Nanobody mutations against an Acinetobacter TNase-like protein

The surface this nanobody covers on its target, a TNase-like domain-containing protein from Acinetobacter, is mostly helical. It includes helical stretches carrying aromatic, aliphatic and charged side chains, along with a polar loop. The structures and binding effects described here all come from computation, not from measurement.

Target sequence: MDIKNISASLLVWLASYGLAHADFVGRVVGVHDGDTITVLTDSNTQYKVRLANIDAPELKQPFGQKAKQVMSDFVFNQPVLIQEQGQDRYGRVIGTVLKGNDNVNRLMVRHGYAWAYRQYLNDSVMINLESYAQQQKLGMWHDANNISPEQWRRMNSQK

Starting nanobody: EVQLVESGGGVVQPGRSLRLSCAASGFTLSNYGMSWVRQAPGKGLEWIGDILSSGILLYNPSLKSLVTISRDDSTNTLYLQMNSLRAEDTAIYYCAKIDVDTLEIYDLWGKGTLVTVSS

In silico complex, binder last:
């Protein structure tokens, strides 16, 4: 009989659940760029949310303002579900943004307004969507000379 | 049965306009993103544009001034308006249902409708 083992397993499960990130819902009250938004919950808490697994052009980078506009068109002033995956060192929630059945993170990549962010990426659908967007020259991929946001940041951090 | 049926293709003179239709059955168009895509003779598929479930429109920049996508939710029909048609617009035109949840980029295709632009 493993009643003590059941208790230990329950404690581990509760500890894991207590350490697990929770989904939350809110209304998008800010769009800062193509991969960062602010969500206001019913408890009047604002969360700055960084969309997981994507990297949109910086605002001063080519297509940055367009990526921001597309994100705003997708989610601004709309209810969303945030599937929280963690937080970064700046206190932003890192997560997947769902608007109804729409995965906004994937839509940004599918339409060529964000790169798939490859560090720690294990989402084969996201990678495939990026490849499709590149192949069909969607959004920013229409410009043969576009560069990654990471490369653009590196080039511009030296100024 | 779940299907997409394009119509409205045919032979048109250069400079004229043409409106293509895509009738959906077995699902509600407005719940999904939809694309128009074309294939010219001897060429690969060329993306024309999308209408997302929200109604947001995204166009191929090379075609944006020539095409307009719209959706009529009451008839469950997607439209492609093409203006100032040129010989290079000769192609088979397809509508397709966008899939972002699986490795299928489109999980439903229409049969296509042929547009021939010639004198």
């Amino acid at each position: 009989m493993d009643i003590k083992n059941i208790s230990a397993s329950l404690l581990v499960w509760l500890a894991s659940y207590g350490l697990a990130h929770a989904d939350f819902v809110g209304r998008v009250v800010g769009v800062h760029d193509g991969d960062t938004i602010t969500v206001l919950t019913d408890s009047n808490t604002q969360y700055k949310v960084r969309l997981a697994n994507i990297d949109a052009p910086e605002l001063k980078q080519p297509f940055g303002q367009k990526a921001k506009q597309v994100m705003s068109d997708f989610v601004f002033n709309q209810p969303v579900l945030i599937q929280e995956q963690g937080q970064d060192r700046y206190g932003r929630v890192i997560g997947t943004v769902l608007k109804g059945n729409d995965n906004v993170n994937r839509l940004m990549v599918r339409h060529g307004y964000a790169w798939a962010y490859r560090q720690y990426l294990n989402d084969s659908v996201m990678i495939n969507l990026e490849s499709y967007a590149q192949q069909q020259k969607l959004g920013m991929w229409h410009d043969a000379n576009n560069i990654s946001p990471e490369q653009w940041r590196r080039m511009n951090s030296q100024k | 049965e779940v299907q997409l049926v394009e119509s409205g293709g045919g032979v048109v003179q250069p400079g004229r306009s043409l409106r293509l239709s895509c009738a959906a059955s077995g699902f509600t168009l407005s719940n999904y993103g939809m694309s128009w895509v074309r294939q010219a003779p001897g060429k690969g598929l060329e993306w024309i544009g999308d209408i997302l479930s929200s109604g947001i429109l995204l166009y191929n920049p090379s075609l944006k001034s020539l095409v307009t996508i719209s959706r009529d939710d009451s008839t469950n029909t997607l439209y492609l308006q093409m203006n100032s048609l040129r010989a290079e617009d000769t192609a088979i035109y397809y509508c397709a249902k966008i899939d972002v949840d699986t490795l299928e980029i489109y999980d439903l295709w229409g049969k296509g409708t042929l547009v021939t632009v010639s004198s």

Numbering is sequential along each chain and follows no antibody scheme. Each mutant is made from, and compared with, the best design so far, called the incumbent.

The first mutation is Leu52Val in the binder's CDR2, where leucine rests against target Phe74 and His111. Predicted binding is stronger, and this mutant becomes the incumbent. Valine keeps Phe74 and trades His111 for target Asp102 and Leu107, while binder Trp47 picks up His111. The shorter branched side chain probably lets the loop settle more comfortably.

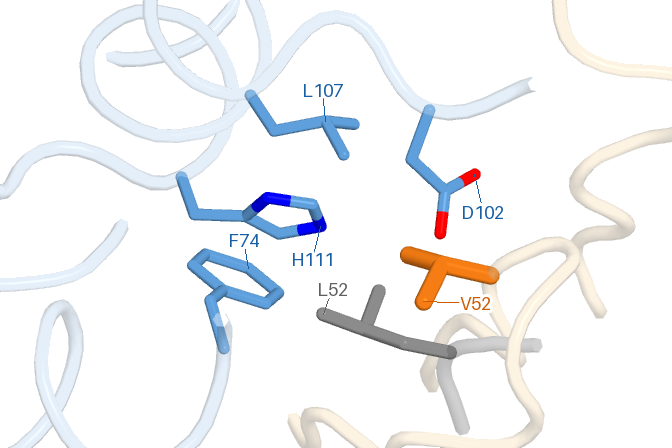
Leu52Val beside target Phe74, Asp102, Leu107 and His111, with the old side chain gray, the new one orange and target residues blue. Only one of the repeated predictions is pictured each time, with dashes for its possible hydrogen bonds; the text goes by what most predictions agree on, which may be fewer bonds.

Val52Ala trims the side chain that now touches target Phe74, Asp102 and Leu107. The mutant ranks far lower. Alanine only grazes Asp102, and binder Leu45 and Trp47 each lose a contact with target Gln136. A lone methyl group seems too small to fill this space.

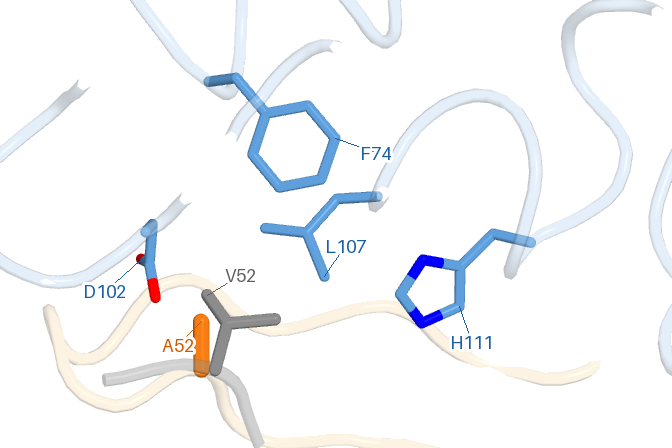
Val52Ala with target Phe74, Asp102, Leu107 and His111.

Val52Lys/Ser53Asn/Tyr106Trp replaces that same valine, a serine whose backbone hydrogen-bonds to target Asp102, and a CDR3 tyrosine that hydrogen-bonds to target Arg110 and Tyr132. By the model, this mutant is far less likely to bind. No reliable arrangement of the complex emerges, so there are no new contacts to interpret. Burying a lysine or losing the tyrosine hydroxyl could each be costly.

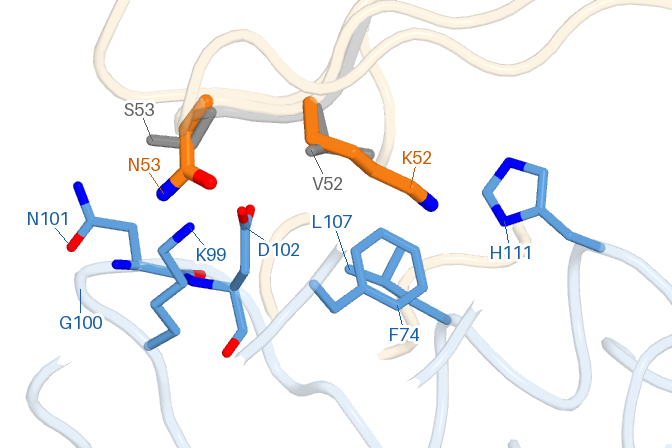
Val52Lys/Ser53Asn laid onto the earlier design's pose, near target Phe74, Asn101, Asp102 and Leu107.

Ser53Arg changes only the CDR2 serine with the backbone bond to target Asp102. It is predicted to diminish binding sharply. Arginine lies against Asp102 without that bond, and binder Asn31 loses its backbone bond to target Asn101. The bulk may disturb the close fit between the two loops.

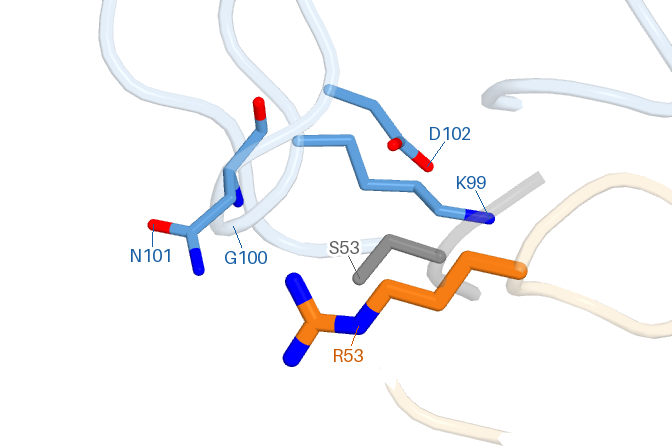
Ser53Arg beside the target loop from Lys99 to Asp102.

Val52Thr swaps a methyl for a hydroxyl in the side chain facing target Phe74, Asp102 and Leu107. This ranks lower, so valine stays. Threonine hydrogen-bonds to Asp102 and keeps Leu107 but lets go of Phe74. Since the two residues have nearly the same shape, the site appears to prefer nonpolar surface to an added hydrogen bond.

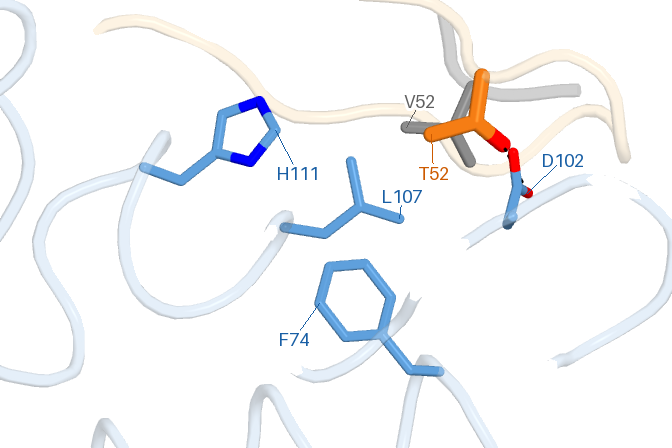
Val52Thr among target Phe74, Asp102, Leu107 and His111.

Leu58Phe/Thr102Val/Leu103Asn spans two binder loops. In CDR2, Leu58 touches target Phe74 and His111. In CDR3, Thr102 brushes target Val125, while Leu103 contacts target Ser124, Val125 and Asn128 and bonds to Asn128 through its backbone. The mutant ranks higher, and all three mutations are carried forward. Phe58 adds target Val70 and Tyr113, Val102 still only brushes Val125, and binder Asn103 gains side-chain hydrogen bonds to Ser124 and Asn128. Fuller coverage of an aromatic patch is a plausible reason, though this mutant cannot separate the contributions.

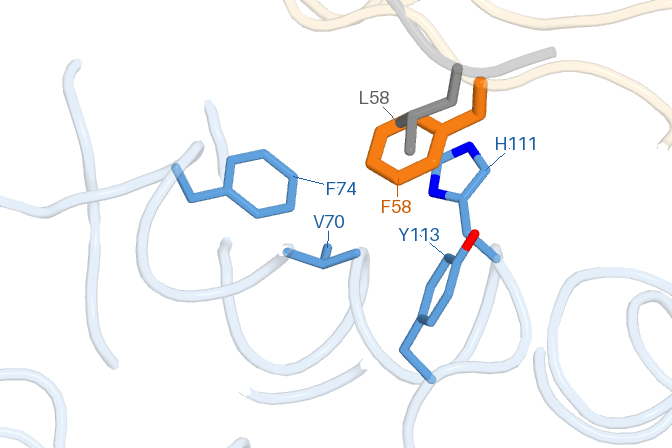
Leu58Phe with target Val70, Phe74, His111 and Tyr113.

Next comes Val52Arg/Ser54Phe/Ile105Val. In the incumbent, Val52 touches target Asp102 and Leu107, Ser54 touches target Lys99 and hydrogen-bonds to Asp102, and Ile105 in CDR3 sits on target Asn128, Leu129 and Tyr132. Predicted binding is far weaker. The model cannot place this binder with confidence. Two bulky residues may crowd CDR2, but there are no contacts to confirm it.

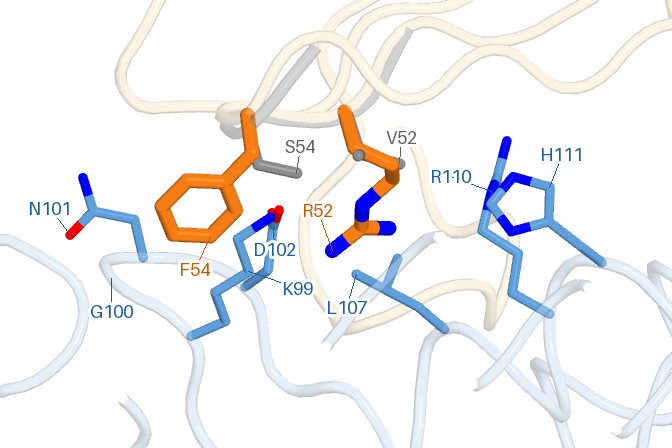
Val52Arg/Ser54Phe laid onto the earlier design's pose, near target Lys99, Asp102, Leu107 and Arg110.

Phe58Tyr adds a hydroxyl to the ring lying against target Val70, Phe74, His111 and Tyr113. The mutant ranks much lower. Tyrosine loses Val70 while keeping the others, and binder Pro61 parts from target His142. The hydroxyl may fit poorly at the nonpolar end of this patch, where burying it would mean shedding water.

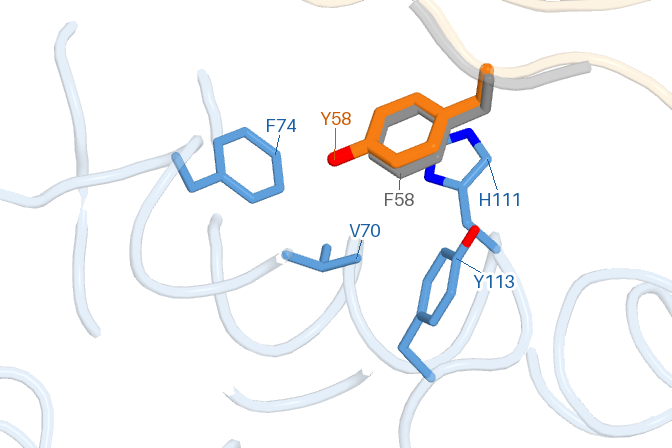
Phe58Tyr against target Val70, Phe74, His111 and Tyr113.

Ser53Arg comes up again on the current incumbent, where the serine backbone still bonds to target Asp102. The model finds it much less likely to bind. This time arginine forms a salt bridge with Asp102 and a hydrogen bond to the backbone of target Asn101. However, the original backbone bond disappears, and binder Val52 and Ser54 lose contact with target Asp102 and Lys99, respectively. An attractive charge pair apparently cannot pay for unseating its neighbors.

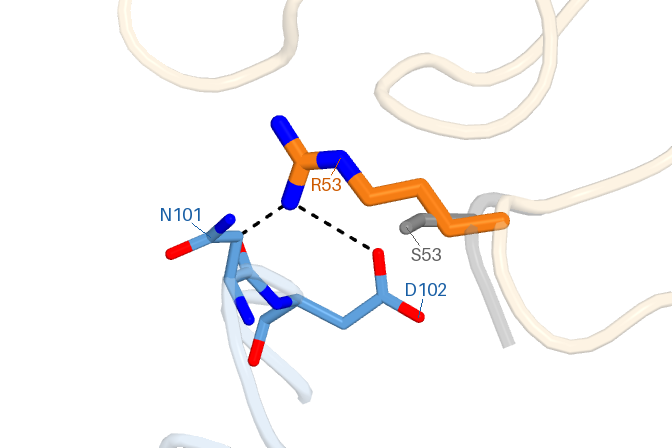
Ser53Arg with target Asn101 and Asp102.

Ser54Glu/Ile56Arg/Asn103Tyr alters the serine bonded to target Asp102, a CDR2 isoleucine resting on target Phe74, and the asparagine bonded to target Ser124 and Asn128. Together they are predicted to diminish binding greatly. Glu54 and Tyr103 keep their backbone hydrogen bonds but lose the side-chain ones, while Arg56 adds contact with target Asp73. Glutamate beside Asp102 is a likely source of repulsion, although its effect is not isolated.

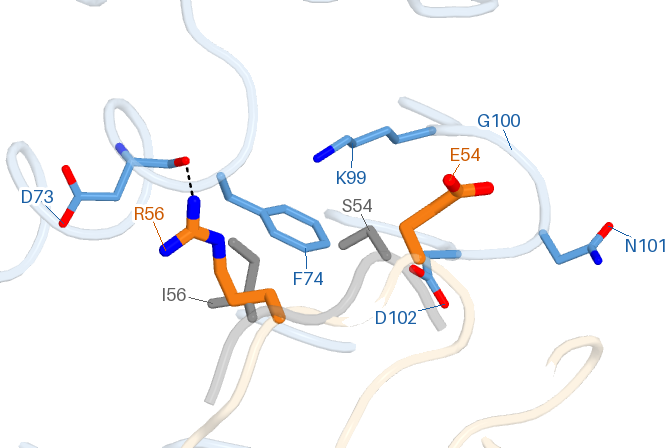
Ser54Glu/Ile56Arg near target Asp73, Phe74, Lys99 and Asp102.

Asp101Glu lengthens the CDR3 acid that forms a salt bridge with target Arg106. Predicted binding is about the same, and the incumbent stays. Glutamate preserves the bridge and adds a hydrogen bond to the target's Asn103, suggesting that either length can deliver the charge.

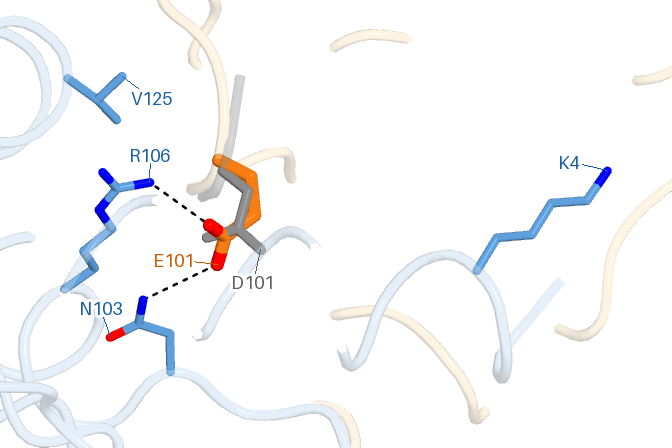
Asp101Glu with target Lys4, Asn103, Arg106 and Val125.

Ser35Arg/Asp99Lys/Asn103Ser changes a CDR1 serine in light contact with target Arg110, a CDR3 aspartate with no regular target partner, and the asparagine bonded to target Ser124 and Asn128. It ranks far below the incumbent. Arg35 reaches target Tyr132 but puts a positive charge close to Arg110, and neither Lys99 nor Ser103 holds on to the target. Repulsion and lost hydrogen bonds may both contribute.

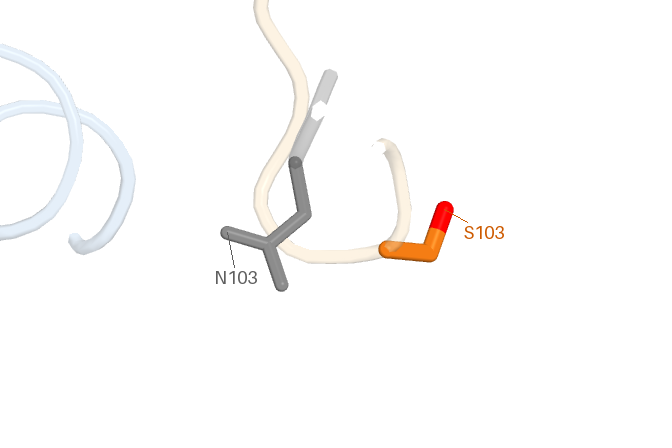
Asn103Ser, with the old binder laid onto the new pose and no target residue close enough to draw.

Ile56Tyr puts an aromatic ring in place of the isoleucine touching target Phe74. Predicted binding is weaker. Tyrosine contacts both target Asp73 and Phe74, but binder Phe58 loses Phe74, so the two binder rings may be competing for the same surface.

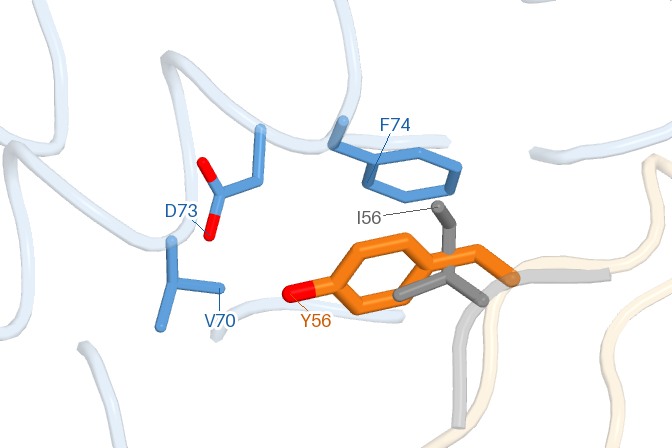
Ile56Tyr beside target Val70, Asp73 and Phe74.

Ile98Phe enlarges a CDR3 residue that leans on target Arg110. It is predicted to boost binding and joins the incumbent. Phenylalanine keeps that partner, while binder Ser35 gains a hydrogen bond to Arg110, binder Val100 reaches target Leu107, and binder Asp101 bonds to target Asn103. A flat ring often suits the flat end of arginine, and here it may also steady the surrounding contacts.

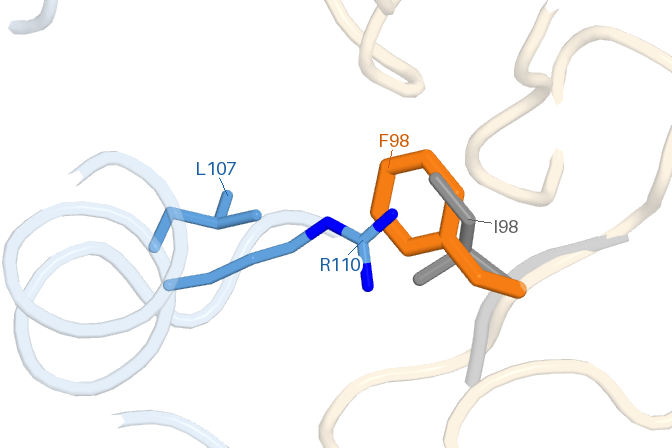
Ile98Phe with target Leu107 and Arg110.

Ile105Trp replaces the CDR3 side chain lying on target Asn128, Leu129 and Tyr132. The ranking is essentially unchanged, so isoleucine is kept. Tryptophan hydrogen-bonds to Asn128, retains Tyr132 and reaches target Ser131 and Gln135, but gives up Leu129. The gains and losses seem to cancel.

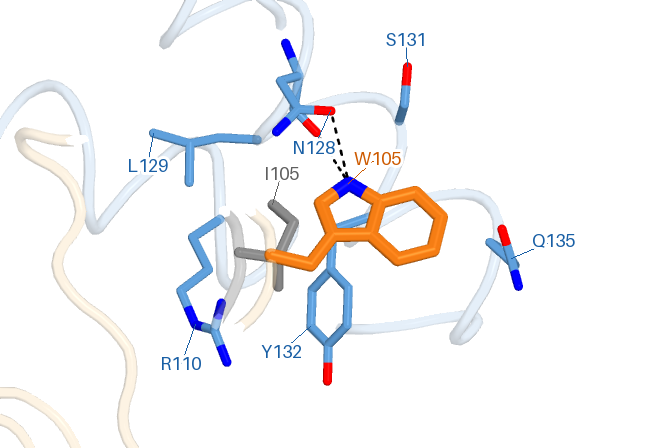
Ile105Trp near target Asn128, Leu129, Ser131, Tyr132 and Gln135.

Val52Thr/Phe98His/Asp101Leu changes the valine touching target Phe74, Asp102 and Leu107, the ring on target Arg110, and the acid paired with target Arg106. This mutant is far less likely to bind, by the model. Thr52 again loses Phe74, His98 stays on Arg110 and hydrogen-bonds to it, and Leu101 finds no lasting partner. Threonine already ranks lower by itself in an earlier background, and losing the salt bridge probably adds to the cost.

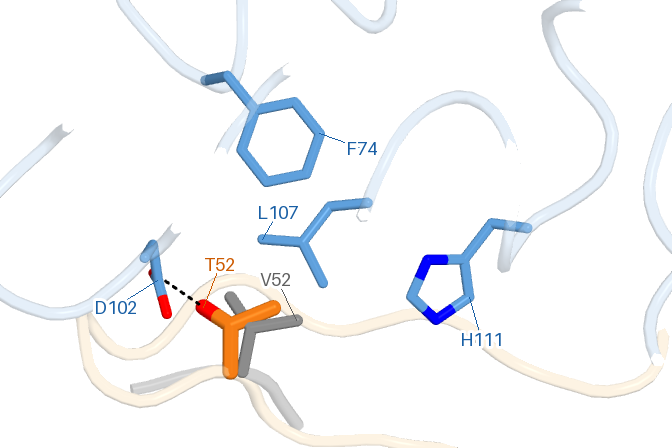
Val52Thr with target Phe74, Asp102, Leu107 and His111.

Asn103Leu restores the binder's starting residue where asparagine now touches target Val125 and hydrogen-bonds to target Asn128. Predicted binding hardly moves, and asparagine stays. Leucine contacts target Ser124 and Val125 and bonds to Asn128 through its backbone. This hints that the earlier gain from Leu58Phe/Thr102Val/Leu103Asn owes little to the asparagine, though the background has since changed.

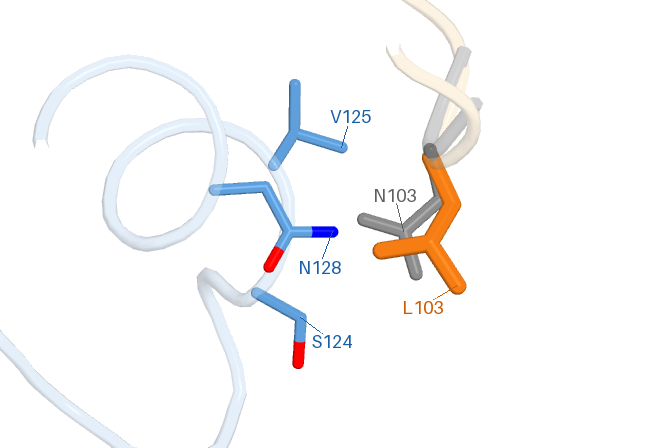
Asn103Leu beside target Ser124, Val125 and Asn128.

The best design overall is Leu52Val/Leu58Phe/Ile98Phe/Thr102Val/Leu103Asn. It ranks far higher than the starting nanobody, and its interface is predicted with confidence.

Final sequence: EVQLVESGGGVVQPGRSLRLSCAASGFTLSNYGMSWVRQAPGKGLEWIGDIVSSGILFYNPSLKSLVTISRDDSTNTLYLQMNSLRAEDTAIYYCAKFDVDVNEIYDLWGKGTLVTVSS

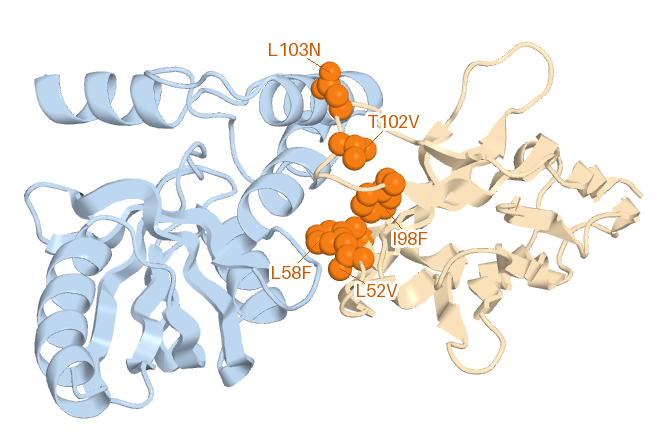
The whole final complex, with the target pale blue, the binder pale orange and the side chains that differ from the start as orange spheres.

For this target, the predictions favor a closely fitted CDR2. Binder position 52 wants a compact, branched, nonpolar side chain, with valine ahead of leucine, threonine and alanine. Small serines at 53 and 54 suit hydrogen bonding to target Asp102. Isoleucine at 56 and phenylalanine at 58 cover the patch around target Phe74, and tyrosine ranks lower at both.

Around target Arg110, the favored binder offers phenylalanine at 98, a salt bridge from Asp50 and hydrogen bonds from Ser35 and Tyr106, while framework Trp47 covers target His111, Gln136 and Leu138. Of these, only position 98 is tested alone. Elsewhere CDR3 has some freedom: either acid at 101 pairs with target Arg106, asparagine or leucine serves at 103, and isoleucine or tryptophan at 105.

The predictions argue against arginine at binder position 53 and, less directly because the evidence comes from combined mutations, against long charged residues at 52, removal of the acid at 101, and like charges beside target Asp102 or Arg110. Above all, they discourage adding a polar contact at the expense of the snug packing of CDR2.